# Fitting a minibinder to a bacterial four-helix bundle protein

How can one small protein cover exposed hydrophobic side chains while accommodating the charged and polar groups beside them? That is the problem posed by this largely helical site on our target, a bacterial four-helix bundle protein.

Target sequence: MKDHKELDVWKNSIDLVTEIYRLSASFPREEVYGLTGQMRRAAVSIPSNIAEGAARNTSKEFVQFLFIALGSAAELETQLIIAERLGFGDNHTETAHRVLAIKQMLNGLIRHYRTKGNANV

Starting binder: MRFTIKDFIEFARGMPPELYREILFDLFQDLLSNPLFRARRSEEFLEELRRLVREGDVEGAARLFSR

All structures and binding outcomes here are computed, not measured. Each round alters the working design, the best binder so far. Replaced residues belong to the binder, and the partners they touch belong to the target.

## Round 1

Problem: The replacements are Arg2→Val, Phe8→Ala and Asp26→Gly. Arg2 has no steady partner, Phe8 packs against Ile14, Val44 and Pro47, and Asp26 touches Val44 and hydrogen-bonds to Tyr21. True or false: predicted binding weakens.

Solution: True, greatly, and no reliable pose emerges. Lost aromatic packing or a glycine-loosened helix could be responsible.

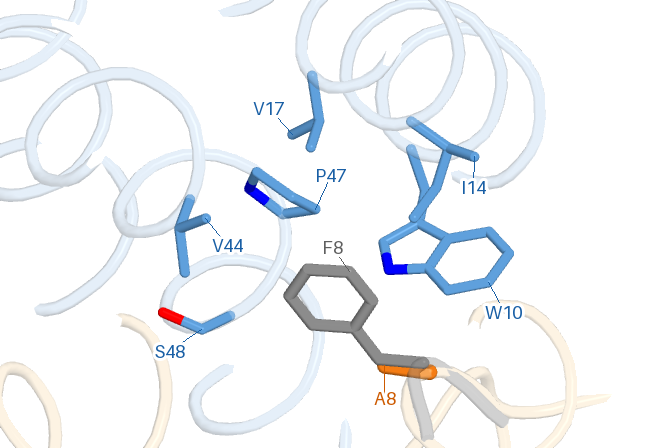
Phe8→Ala overlaid on the earlier pose, with the old side chain gray, the new one orange, and target residues including Ile14, Val44 and Pro47 blue. These views use one predicted model apiece and draw its polar contacts as dashes; the text counts only contacts that most of the models share.

## Round 2

Problem: Val58, in helix 5, has no lasting target contact. Does Val58→Leu lose or gain predicted affinity?

Solution: Neither, so valine stays. Leucine also finds no partner, which probably explains the tie, although binder Asp26 loses its contact with target Val44.

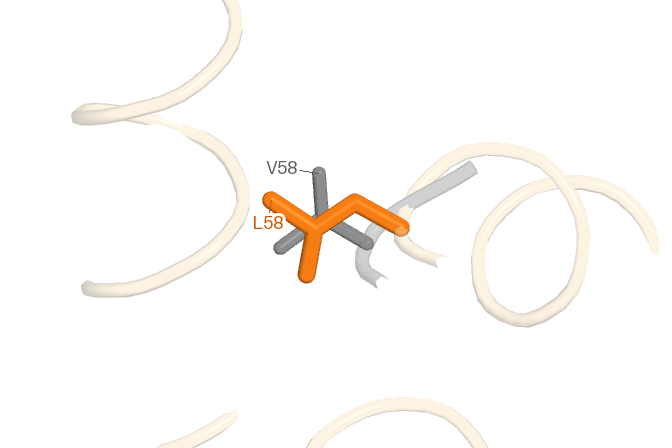
Val58→Leu, with no target residue close enough to draw.

## Round 3

Problem: Loop residue Thr4 grazes Trp10 and Ala51, Leu27 rests on Val44, and Asn34 hydrogen-bonds to Asn49. Do Thr4→Met, Leu27→Phe and Asn34→Gln push predicted affinity up or down?

Solution: Far down, leaving the binder's placement uncertain. All three side chains grow, so crowding is plausible.

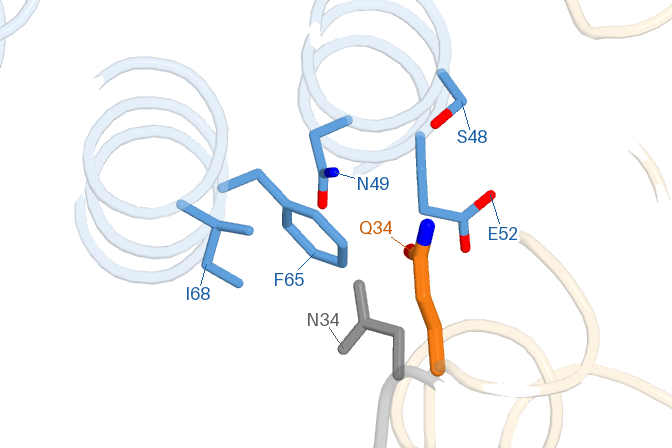
Asn34→Gln near target Ser48, Asn49 and Glu52.

## Round 4

Problem: Ile5, in helix 1, lies against Ser48 and Glu52. True or false: Ile5→His weakens predicted binding.

Solution: False; it is about the same, and isoleucine stays. Histidine keeps both contacts and hydrogen-bonds to Glu52, a gain perhaps offset as binder Phe37 loses contact with that glutamate.

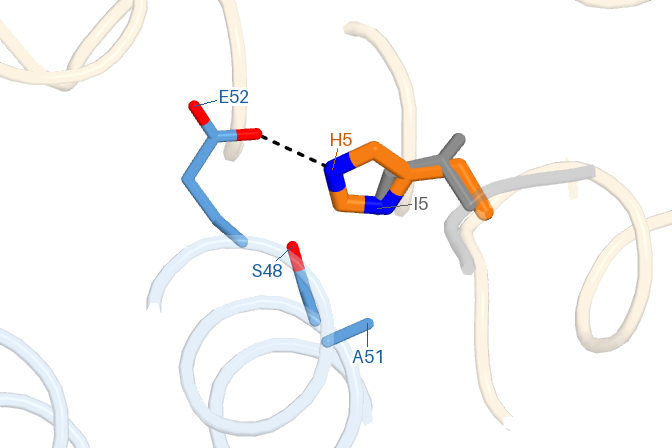
Ile5→His beside target Ser48, Ala51 and Glu52.

## Round 5

Problem: Thr4 brushes Trp10 and Ala51, Phe8 covers Ile14, Val44 and Pro47, and Leu27 shares Val44. Do Thr4→Ile, Phe8→Asp and Leu27→Tyr lose or gain modelled affinity?

Solution: They lose heavily, with no dependable pose. Burying aspartate against hydrocarbon is costly and may contribute, as may tyrosine's bulk.

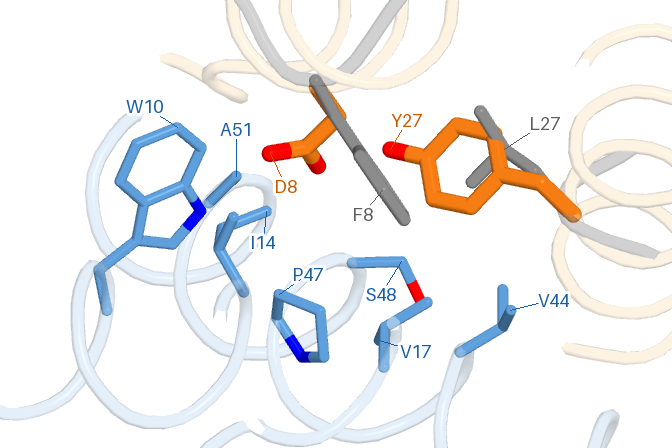
Phe8→Asp and Leu27→Tyr overlaid on the earlier pose, near target Ile14, Val44 and Pro47.

## Round 6

Problem: Loop residue Phe3 contacts Glu6, Leu7, Trp10, Ile50, Ala51 and Ala54. In helix 2, Glu22 pairs with Arg40, and Asp30 hydrogen-bonds to Ser45 and Ser48. Which way do Phe3→Met, Glu22→Met and Asp30→Pro push predicted affinity?

Solution: Sharply down. Met3 touches Lys2, Glu6, Leu7 and Trp10, Met22 makes a backbone hydrogen bond with Tyr21, and Pro30 meets target Arg41. The lost salt bridge and proline's tendency to distort helices are among the likely costs.

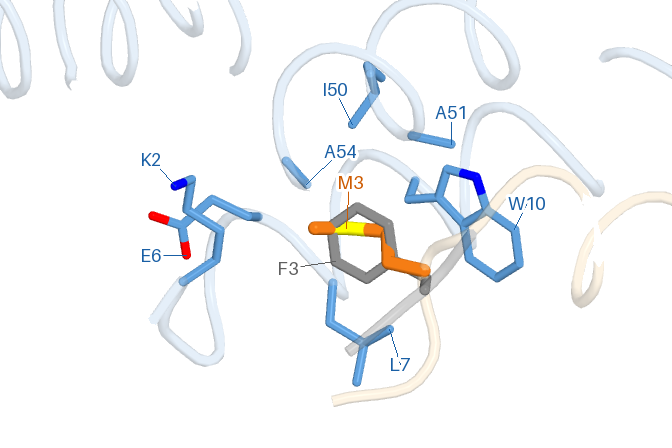
Phe3→Met near target Leu7, Trp10 and Ala51.

## Round 7

Problem: Asp7, in helix 1, leans on Trp10. True or false: with Asp7→Ile, predicted binding falls below the working design's.

Solution: True. Isoleucine still touches Trp10, while binder Ile23 gains target Val17 and binder Phe3 loses target Ile50. These shifts do not clearly explain the decline.

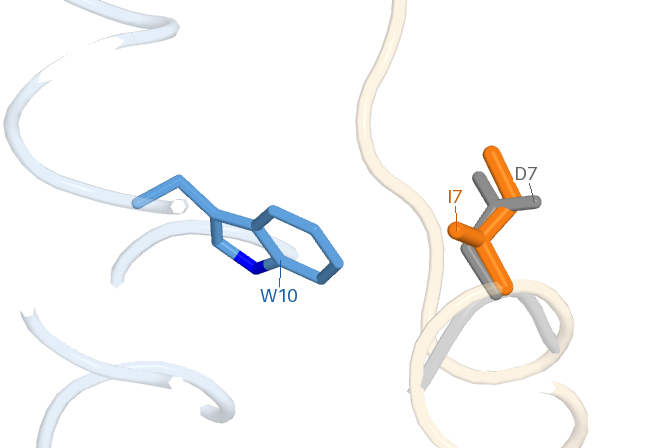
Asp7→Ile beside target Trp10.

## Round 8

Problem: Binder Arg41, in a loop, forms a salt bridge with Glu52 near the like-charged Arg56. Does Arg41→His lose or gain predicted affinity?

Solution: It loses. Histidine has no steady partner, though binder Leu31 now packs against target Glu52. The bridge apparently outweighs the nearby repulsion.

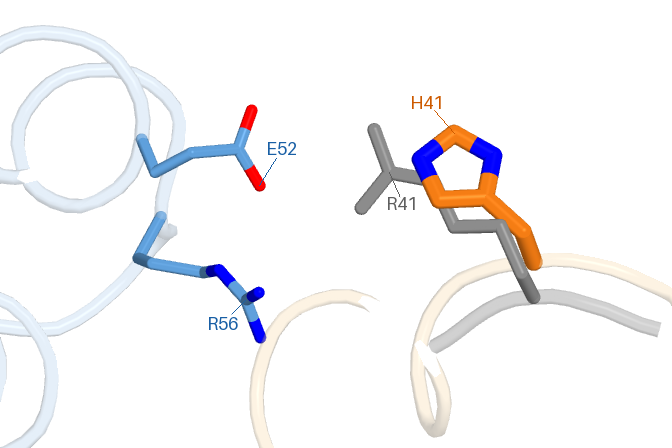
Arg41→His with target Glu52 and Arg56.

## Round 9

Problem: Leu27, in helix 2, sits against Val44. Does Leu27→His push computed affinity up or down?

Solution: Far down, and no convincing pose remains. A flat, polar ring probably matches valine's hydrocarbon surface poorly.

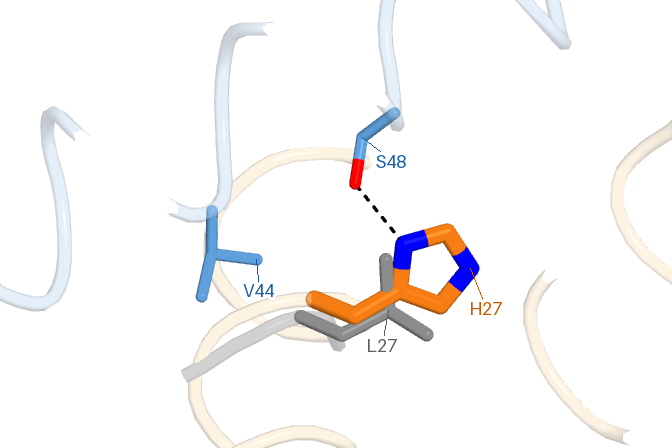
Leu27→His near target Val44 and Ser48.

## Round 10

Problem: Phe11, in helix 1, touches Ile14. True or false: Phe11→Trp weakens predicted binding.

Solution: False; it strengthens, and this becomes the working design. Tryptophan keeps Ile14 and also reaches Val17, so its larger ring probably buries more hydrophobic surface.

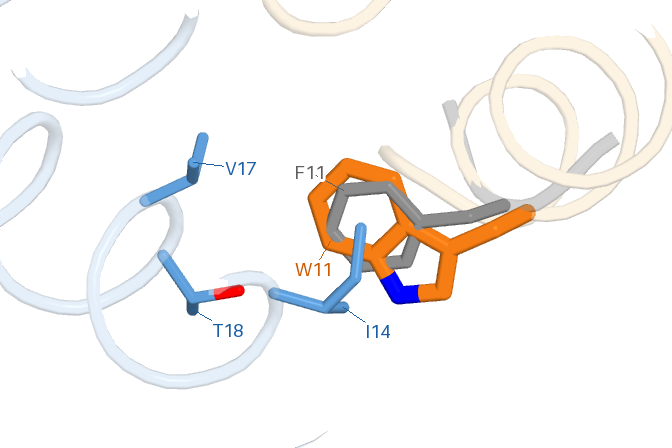
Phe11→Trp beside target Ile14, Val17 and Thr18.

## Round 11

Problem: Along helix 2, Leu27 contacts Val44, Asp30 hydrogen-bonds to Ser45 and Ser48, and Leu31 skims Ser48 and Glu52. Do Leu27→Ile, Asp30→Glu and Leu31→Gln lose or gain predicted affinity?

Solution: They lose substantially. Ile27 keeps Val44, Glu30 bonds to Ser45 and Asn49, Gln31 has no steady partner, and binder Leu36 gains target Ile68. These modest changes leave the size of the loss unexplained.

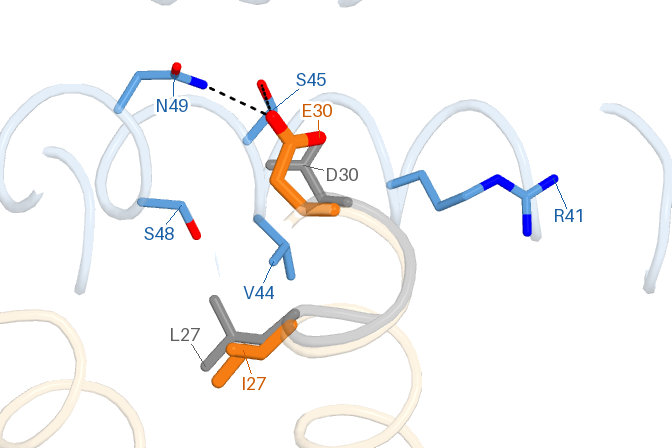
Asp30→Glu and Leu27→Ile near target Val44, Ser45 and Asn49.

## Round 12

Problem: Glu22 pairs with Arg40, Leu31 grazes Ser48 and Glu52, and Leu36 touches Phe65 and makes a backbone hydrogen bond with Arg56. Do Glu22→Asp, Leu31→Trp and Leu36→Phe move predicted affinity up or down?

Solution: Steeply down. Those contacts persist, and additions include Phe36 against Ile68. However, binder Ile5 and Arg41 lose target Glu52, and binder Asp30 loses its bond to Ser48, suggesting that added bulk disturbs neighbouring interactions.

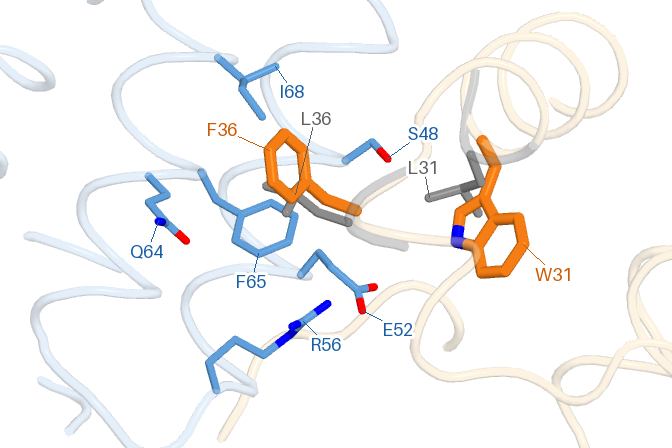
Leu36→Phe and Leu31→Trp near target Glu52, Phe65 and Ile68.

## Round 13

Problem: Phe3 nestles among residues including Trp10 and Ala51, Asp30 bonds to Ser45 and Ser48, and Ala39, in helix 3, lacks a steady partner. True or false: Phe3→Leu, Asp30→Val and Ala39→Asp weaken predicted binding.

Solution: False; it improves, and all three enter the working design. Leu3 keeps only Trp10 and Ala51, Val30 packs against target Arg41 and Ser45, and Asp39 forms a salt bridge with Arg56. Binder Arg2 also gains a hydrogen bond to target Ala55's backbone. The new pairing and packing may outweigh the lost contacts, but no replacement earns the credit alone.

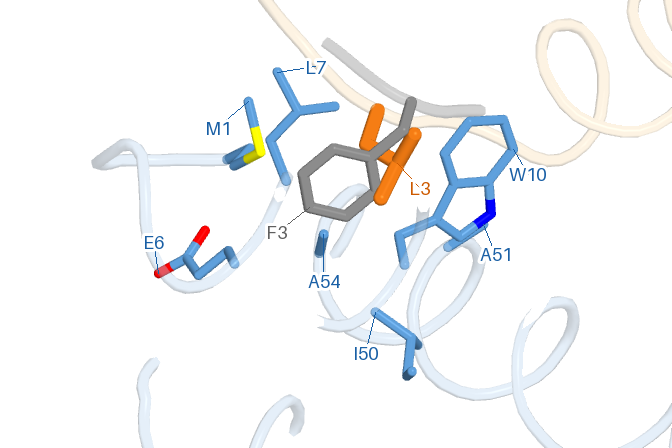
Phe3→Leu near target Trp10, Ile50 and Ala51.

## Round 14

Problem: In helix 2, Leu19 rests on Tyr21, while Gln29 and Ser33 lack steady partners. Do Leu19→Thr, Gln29→Glu and Ser33→Gly lose or gain modelled affinity?

Solution: Neither, and none is kept. Thr19 only brushes Tyr21 and the others remain unengaged, suggesting that these positions contribute little.

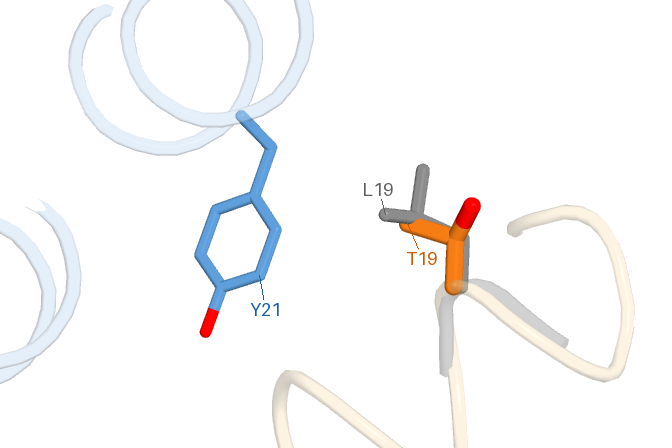
Leu19→Thr beside target Tyr21.

## Round 15

Problem: Binder Glu22 and Arg41 pair with target Arg40 and Glu52 respectively, while Phe25 has no lasting contact. Which way do Glu22→Asp, Phe25→Met and Arg41→Tyr push predicted affinity?

Solution: Down. Asp22 merely grazes Tyr21 and Arg40, Tyr41 skims Glu52, and Met25 stays unengaged. Losing both salt bridges is a likely cause.

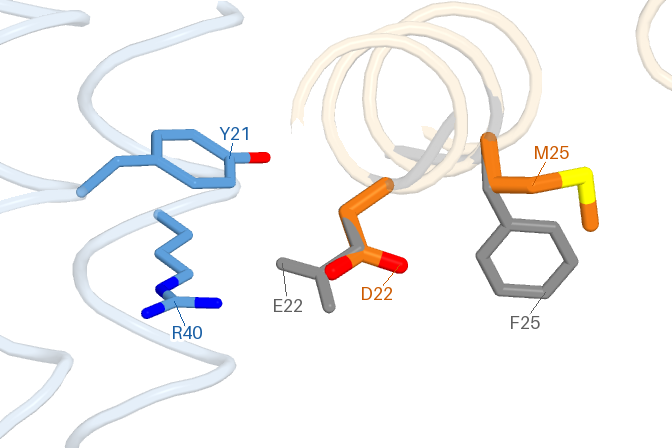
Glu22→Asp and Phe25→Met with target Tyr21 and Arg40.

## Round 16

Problem: Phe28, in helix 2, has no steady target partner. True or false: Phe28→Tyr weakens predicted binding.

Solution: False; it is roughly unchanged, and phenylalanine stays. Tyrosine's hydroxyl apparently finds nothing on the target to engage.

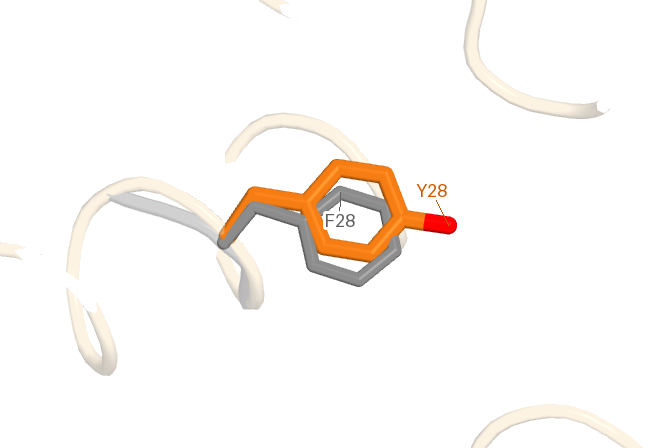
Phe28→Tyr, with no target residue near enough to show.

## Round 17

Problem: In helix 3, Leu36 touches Gln64, Phe65 and Ile68 and has a backbone bond with Arg56. Phe37 touches Glu52, and binder Arg40 pairs with Glu61 while lying against Arg56. Do Leu36→Lys, Phe37→Tyr and Arg40→Asp lose or gain predicted affinity?

Solution: They lose. Lys36 keeps only Phe65 and the backbone bond, Tyr37 keeps Glu52, and Asp40 pairs with Arg56 but approaches the negative Glu52. Reduced packing and this repulsion may contribute, as may binder Arg2's lost bond to target Ala55.

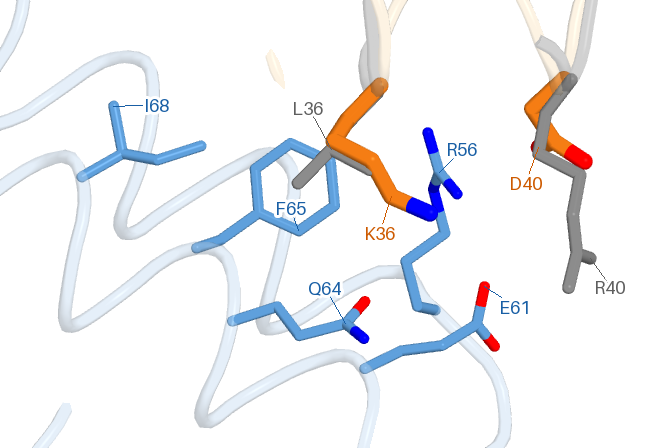
Leu36→Lys and Arg40→Asp near target Arg56, Glu61 and Phe65.

## Round 18

Problem: Leu19 lies against Tyr21. Does Leu19→Thr alone push predicted affinity up or down?

Solution: Neither direction, it seems, so leucine stays. Threonine makes no steady contact, while binder Arg2 gains a hydrogen bond to target Asn57. Leucine's packing again looks dispensable.

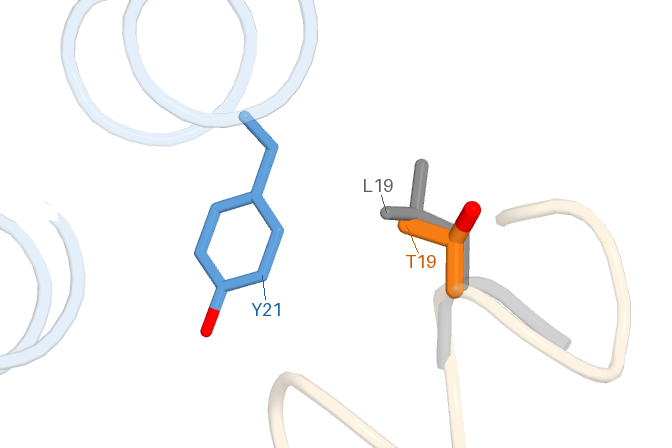
Leu19→Thr with target Tyr21.

## Round 19

Problem: Phe8, in helix 1, now contacts Trp10, Ile14, Val44 and Pro47. True or false: Phe8→Lys weakens predicted binding.

Solution: True, severely, and the binder cannot be placed reliably. Lysine probably fails to fill the ring's space and brings charge into a hydrophobic patch.

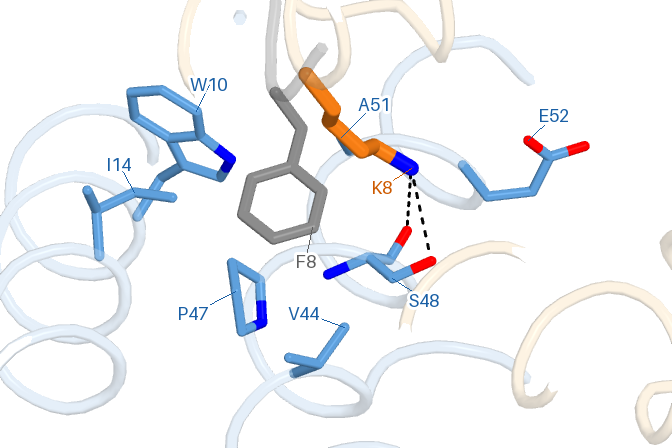
Phe8→Lys near target Trp10, Ile14, Val44 and Pro47.

## What this target wants

The best design overall carries Phe3→Leu, Phe11→Trp, Asp30→Val and Ala39→Asp. It is predicted to bind better than the start, with a confidently modelled interface.

Final binder: MRLTIKDFIEWARGMPPELYREILFDLFQVLLSNPLFRDRRSEEFLEELRRLVREGDVEGAARLFSR

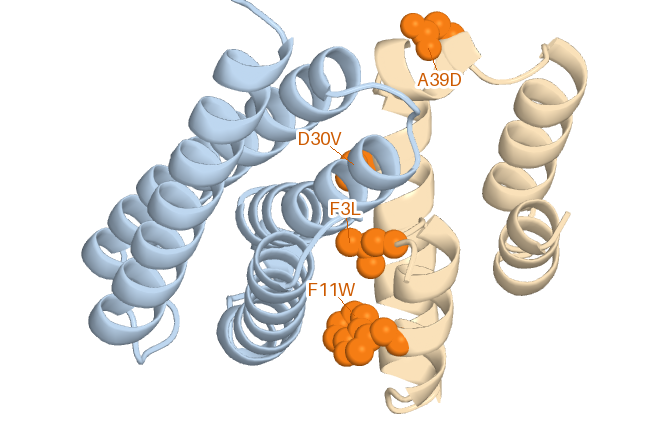
The final complex, with the target pale blue, the binder pale orange and the side chains that differ from the start as orange spheres.

The predictions favor a hydrophobic centre: binder Phe8 against target Trp10, Ile14, Val44 and Pro47, Leu27 against Val44, and the larger Trp11 spanning Ile14 and Val17. Binder Leu36 adds nonpolar packing around target Phe65, while Leu3, Val30 and Asp39 are supported only as a set.

Around that centre, they favor complementary charges: binder Glu22, Asp39, Arg40 and Arg41 facing target Arg40, Arg56, Glu61 and Glu52 respectively. Only binder Arg41 is tested alone. Binder positions 5, 19, 28 and 58 tolerate the replacements tried, without predicted gain.

In the binder, the predictions argue against charge at position 8, rings at 27, isoleucine at 7 and giving up the salt bridge at 41.